Q: The target is a response regulatory domain-containing protein.

Target sequence: MTVLQDLRVLVVENDEMSAALLQMQLVHAGATVVGLAAGVAEALRLLEDSAPDVALLDYRLARNETSEPVAAALTARGVPFVLATGMLAEQLPESMLAGVLLVKPYLSADLSRALARAVGRSSAKA

Starting minibinder: SSKSRAEIRRSHEAVLARFEGFIAYFEEMGFDDLLALARKLKALFERKFSAETDREKKAELLRRARDFNRQLLELAEERVEEERRRRQ

This is the structural model for those sequences.
Amino acid sequence: MTVLQDLRVLVVENDEMSAALLQMQLVHAGATVVGLAAGVAEALRLLEDSAPDVALLDYRLARNETSEPVAAALTARGVPFVLATGMLAEQLPESMLAGVLLVKPYLSADLSRALARAVGRSSAKA
Amino acid sequence: SSKSRAEIRRSHEAVLARFEGFIAYFEEMGFDDLLALARKLKALFERKFSAETDREKKAELLRRARDFNRQLLELAEERVEEERRRRQ
Repeated sequence: MTVLQDLRVLVVENDEMSAALLQMQLVHAGATVVGLAAGVAEALRLLEDSAPDVALLDYRLARNETSEPVAAALTARGVPFVLATGMLAEQLPESMLAGVLLVKPYLSADLSRALARAVGRSSAKA
Repeated sequence: SSKSRAEIRRSHEAVLARFEGFIAYFEEMGFDDLLALARKLKALFERKFSAETDREKKAELLRRARDFNRQLLELAEERVEEERRRRQ
């Protein structure tokens, strides 16, 4: 239950129902949701303002945007991310494959494992 | 569309019954955070479903709602196991 203890998570998700569920799942696992954004501009602002340890990204966002610019910004800052999507890996831009892939539909345990892997609980930070 | 109006109506009723069941259970058990979540998800779902006129998109909303209900069940089961462990 505490696998994500003290982890500061930025959530980038357009769907209100998904966002509400994610918030509960992350808090239940010990994380703090430091920001919730439905689109690229909001996500980039929160990335700047909240200093997350990891981000959880959906691929498709508001206004038919993709989360590609957010992934690029995260990579530039050395912030790991999980990409939650129903898309196949070969359908995704290479920049999105830098994150840990979480295939929809998933269970709470799969979400927690993906985020833990993304932050490299055993070795990711020097 | 792959689903008839009757199938969509039955699925809609089943999804709502599931949300109502979670709400009643969480209220009885005193799981206030899960209660608030279940109520919010039900309200959001009802708003989206009632506003949608396309049968195929309604079917998609129902599929998503069933997935949300499955995830609520998982959270409920985890909470019960946590409560059982804490009673030591």

A: All structures here are modelled, so every effect on binding is a prediction, not a measurement.

Q: Binder L37, in helix 2, rests against target A20, L21 and M24. Is L37V positive, negative or null for affinity?

A: Strongly negative, by prediction. Valine keeps only M24, and binder K48 loses its salt bridge to target D15. The shorter side chain probably cannot span this hydrophobic patch.

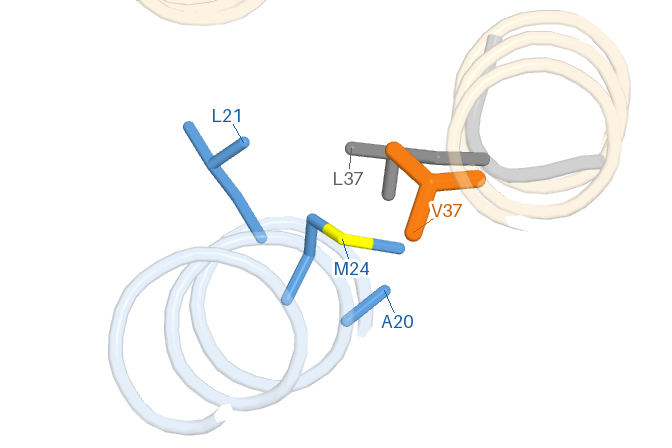
L37V beside target A20, L21 and M24, with the old side chain gray, the new one orange and target residues blue. Dashes in these pictures mark polar contacts in a single prediction; the discussion ignores those that don't recur across predictions.

Q: Binder L75, in helix 3, touches target M24 and Q25. Gain, loss or no change from L75P?

A: A predicted loss. Proline makes no lasting contact, and binder Q71 loses its hydrogen bond to Q25, though polar contacts form elsewhere. Proline likely both removes packing and distorts the helix.

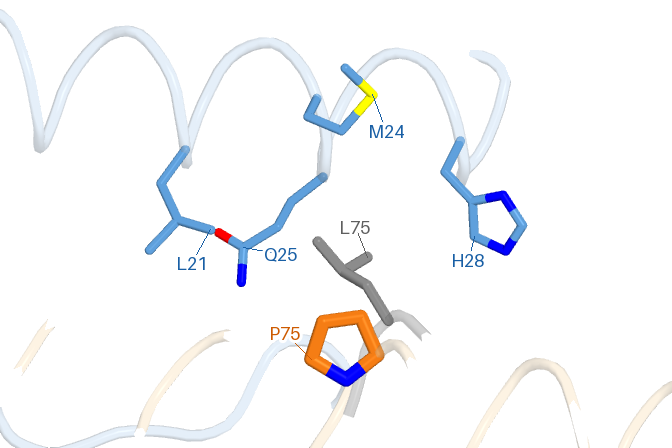
L75P with target L21, M24, Q25 and H28.

Q: Binder F68, in helix 3, lies against target M17, S18 and L21. What is the verdict on F68W?

A: Unfavourable; modelled binding drops sharply. Tryptophan keeps M17 and L21 but misses S18. Binder L41 gains target L21, while binder F45 and K48 lose their contacts. The larger ring may disturb how helix 2 sits.

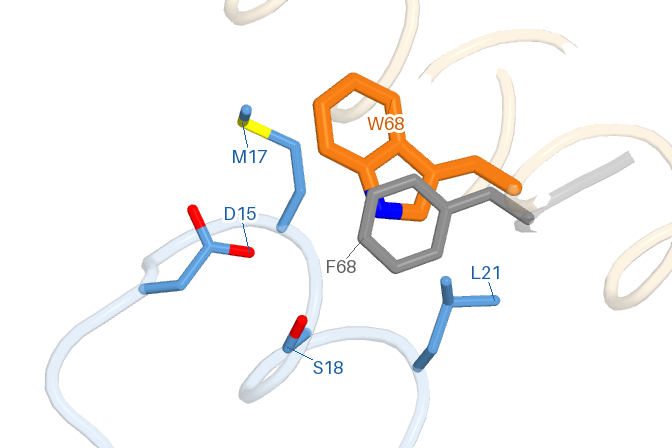
F68W with target D15, M17, S18 and L21.

Q: Binder E78, in helix 3, grazes target H28 and S108. Does the E78I mutant gain or lose affinity?

A: It gains predicted affinity and becomes the parent. Isoleucine has no stable contact in this model, but binder E74 adds a hydrogen bond to the backbone of target A109. The benefit may be indirect; the contacts leave it unclear.

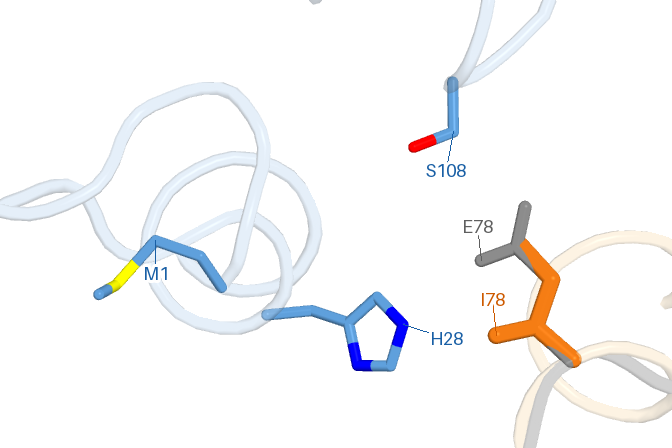
E78I with target M1, H28 and S108.

Q: Back at binder F68, on target M17, S18 and L21, how would you rate F68Q?

A: Null, most likely, so the parent keeps phenylalanine. Glutamine still meets M17 and L21, and binder D67 gains contact with target P105. An aromatic ring seems dispensable here.

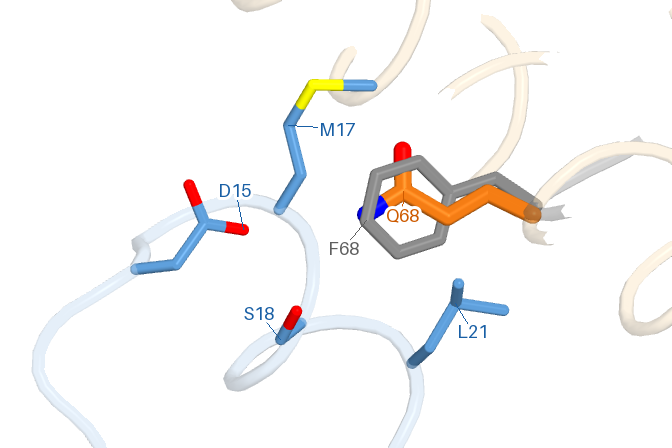
F68Q with target D15, M17, S18 and L21.

Q: Binder E74, in helix 3, touches target L107 and S108 and hydrogen-bonds to the backbone of S108 and A109. Gain, loss or no change from E74V?

A: A computed loss. Valine holds none of these contacts, and binder L75 slips off target Q25. The likely cause is that valine's side chain cannot accept hydrogen bonds.

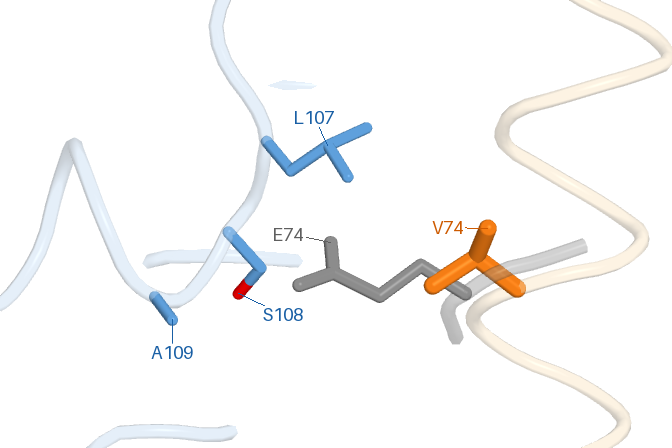
E74V with target L107, S108 and A109.

Q: Binder D67, in helix 3, only brushes target P105. What verdict does D67S get?

A: Neutral; predicted binding is flat, and the parent stands. Serine brushes P105 just as lightly, suggesting that this contact contributes little.

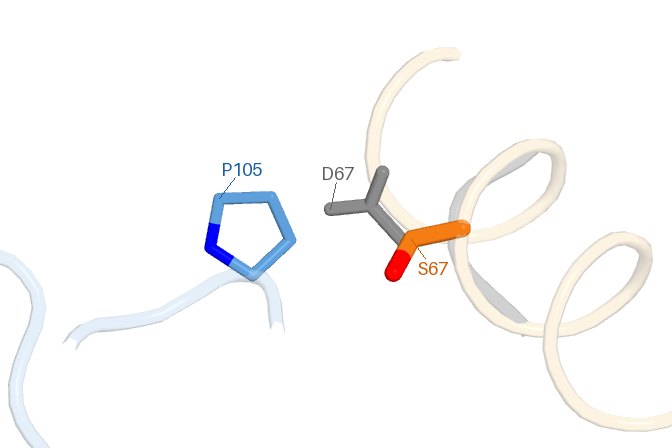
D67S with target P105.

Q: Binder R70, in helix 3, leans on target L107. Does R70L raise or lower affinity relative to the parent?

A: Neither, in the prediction, so arginine stays. Leucine hardly reaches L107, so close packing from this position appears unnecessary.

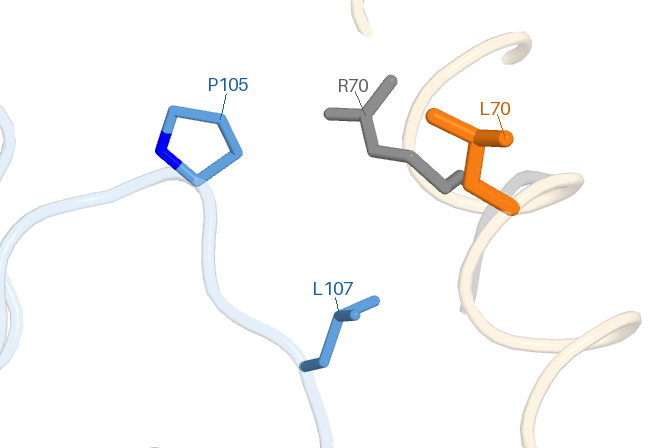
R70L with target P105 and L107.

Q: Binder L41, in helix 2, sits against target M17. Is L41Y positive, negative or null?

A: Strongly negative, most likely. The mutant has no reliable modelled placement on the target, so its contacts cannot be read. Tyrosine may be too bulky, or its hydroxyl too polar, for this spot.

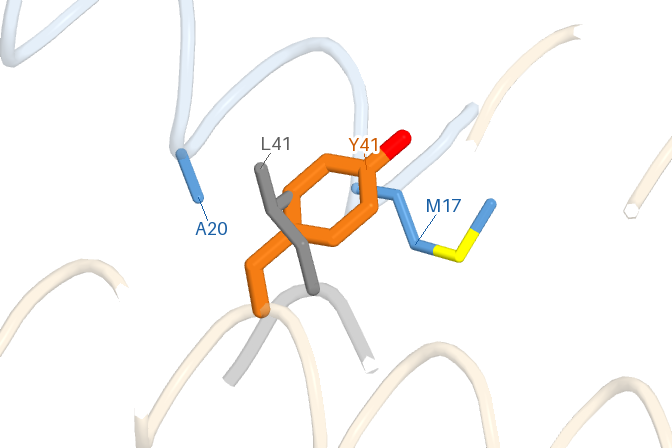
L41Y with target M17 and A20.

Q: Binder E74 still contacts target L107, S108 and A109. Gain, loss or no change from E74D?

A: A predicted gain, and the change joins E78I in the parent. Aspartate gives up A109 but keeps L107 and the S108 backbone bond, and adds a hydrogen bond to the S108 side chain. Its shorter reach probably positions the carboxylate better.

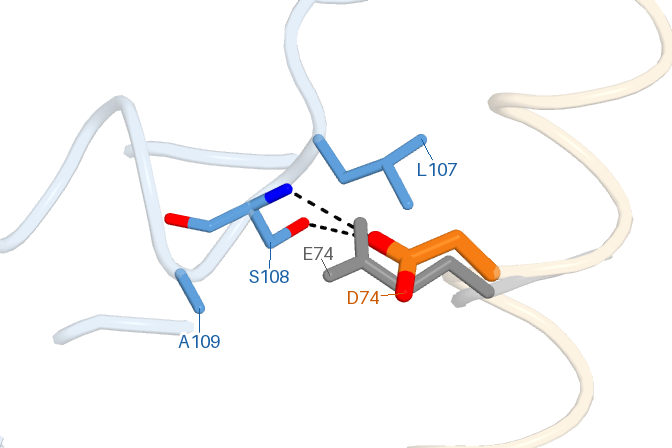
E74D with target L107, S108 and A109.

Q: With binder D74 touching target L107 and bonding to S108, what is your verdict on D74S?

A: Unfavourable; expected binding falls steeply. Serine loses the S108 bonds and only skims L107. Binder L41 and L75 lose target L21 and M24 respectively, although binder Q71 gains a bond to the target's Y106 backbone. A small hydroxyl apparently cannot replace the carboxylate.

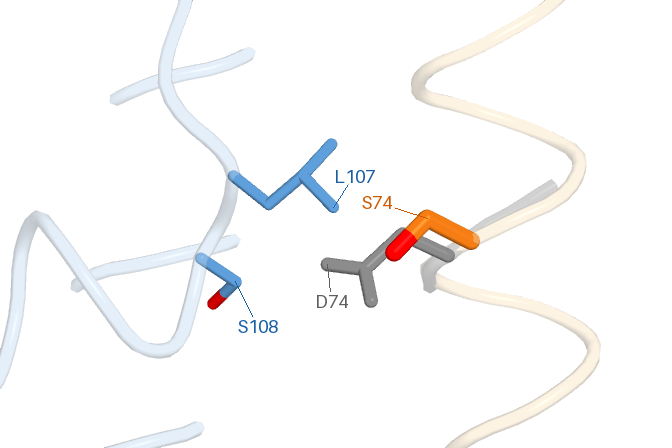
D74S with target L107 and S108.

Q: Binder K48, in helix 2, forms a salt bridge with target D15. Does the K48Q mutant gain or lose affinity?

A: Neither is predicted, and lysine stays. Glutamine makes only glancing contact with target D15 and M17. The bridge seems expendable, perhaps because binder R64 also pairs with D15.

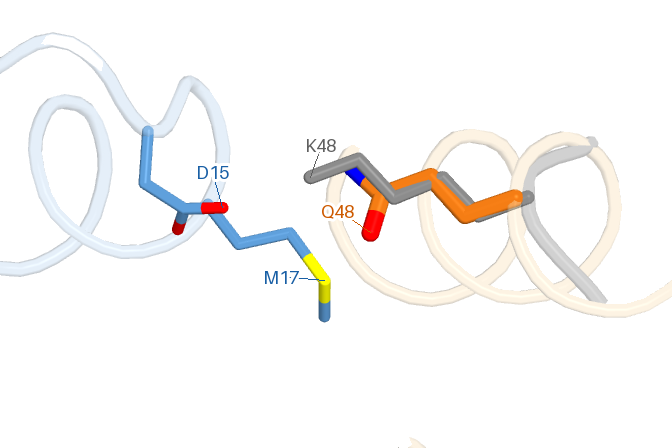
K48Q with target D15 and M17.

Q: Binder R64 makes that bridge to target D15 from helix 3. How would you rate R64K?

A: Null, most likely, leaving the parent as it is. Lysine preserves the bridge, so either positive side chain seems to serve.

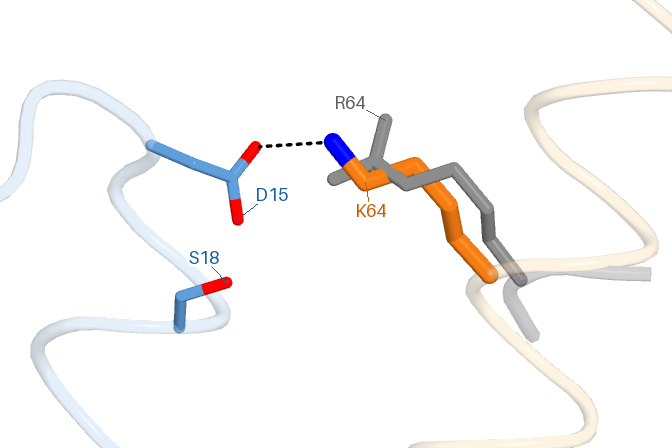
R64K with target D15 and S18.

Q: Binder Q71, in helix 3, touches target L21 and hydrogen-bonds to Q25. Gain, loss or no change from Q71L?

A: A modelled loss. Leucine contacts target L21 and L107 but cannot bond to Q25, and binder L41 and F68 both lose L21. The added hydrophobic contact probably fails to repay those losses.

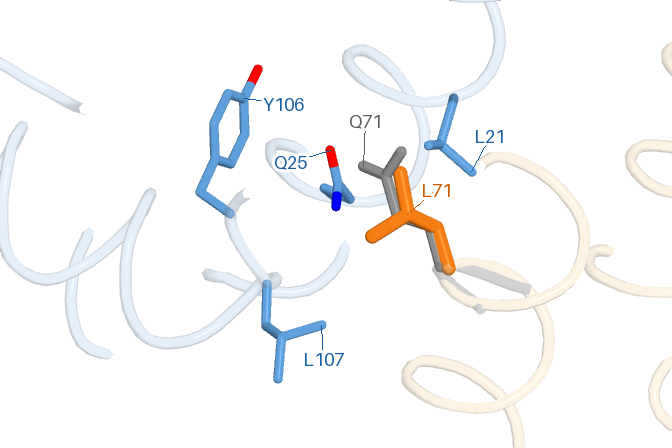
Q71L with target L21, Q25, Y106 and L107.

Q: Binder F68 still covers target M17, S18 and L21. What is the verdict on F68Q now that the parent carries D74?

A: Neutral again; computed binding is flat, and phenylalanine remains. Glutamine keeps M17 and L21 and hydrogen-bonds to target D15 and S18, while binder Q71 loses its bond to target Q25. These effects may cancel.

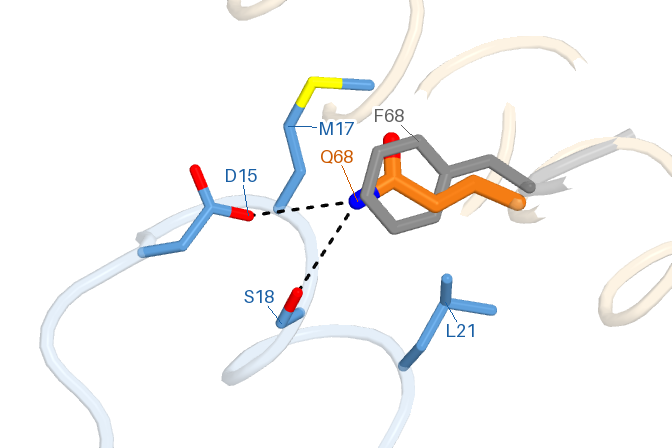
F68Q with target D15, M17, S18 and L21.

Q: Binder D33, in helix 2, touches target M24. Does D33F raise or lower affinity?

A: It lowers predicted affinity. Phenylalanine also touches M24, but binder L34 no longer does, and binder Q71 trades its bond to target Q25 for one to the Y106 backbone. The ring may crowd out its neighbour.

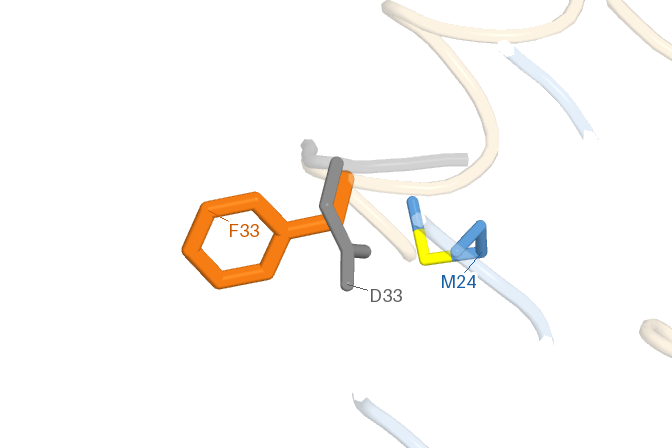
D33F with target M24.

Q: Binder L44, in helix 2, lies on target E16 and M17. Is L44H positive, negative or null?

A: Strongly negative, by prediction. Histidine keeps only M17. Binder F45 loses M17, and the binder's K48 salt bridge and Q71 hydrogen bond also go. A polar ring probably fits poorly here and shifts the wider interface.

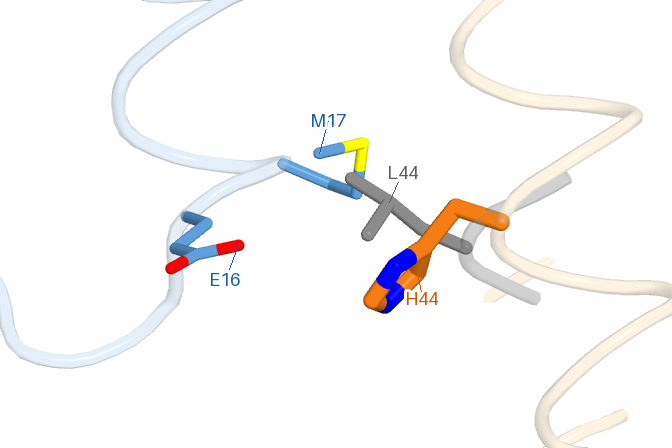
L44H with target E16 and M17.

Q: At the same binder leucine, against target E16 and M17, is L44I a gain, a loss or no change?

A: No change is expected, so leucine stays. Isoleucine keeps both contacts, although binder K48 loses its bridge to target D15. An aliphatic side chain of similar size seems sufficient.

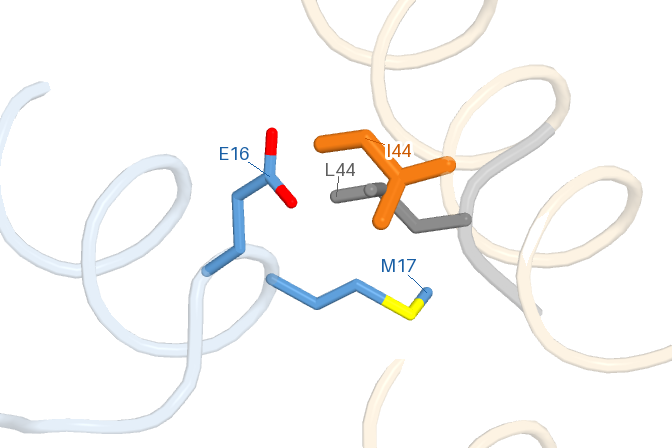
L44I with target E16 and M17.

Q: Which design is best overall?

A: The one carrying E78I and E74D, which is predicted to bind far better than the start. Its interface is modelled with confidence, and here binder I78 does rest on target H28, to which binder E82 hydrogen-bonds.

Final sequence: SSKSRAEIRRSHEAVLARFEGFIAYFEEMGFDDLLALARKLKALFERKFSAETDREKKAELLRRARDFNRQLLDLAEIRVEEERRRRQ

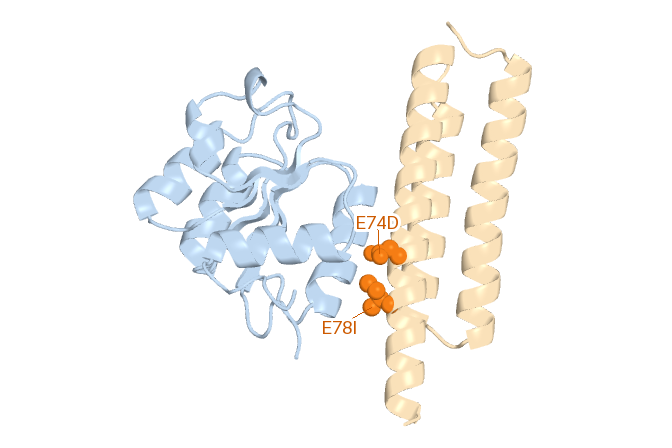
The final complex, with the target pale blue, the binder pale orange and the changed side chains, D74 and I78, as orange spheres.

Q: What does this target want from a binder?

A: The predictions favour well-fitted aliphatic side chains against target M17, A20, L21 and M24: leucine at binder positions 37, 41 and 75, and leucine or isoleucine at 44. Binder position 68 accepts phenylalanine or glutamine.

Around that core, they favour aspartate at binder 74 to bond with target S108, glutamine at binder 71 for target Q25, and isoleucine over glutamate at binder 78, near target H28. Binder positions 48, 64, 67 and 70 each tolerate the one change tried, though no mutant removes both positive side chains facing target D15.

In the binder, the models argue against larger rings at 33, 41 and 68, a shorter side chain at 37, histidine at 44, proline at 75, and giving up the amide at 71 or the carboxylate at 74.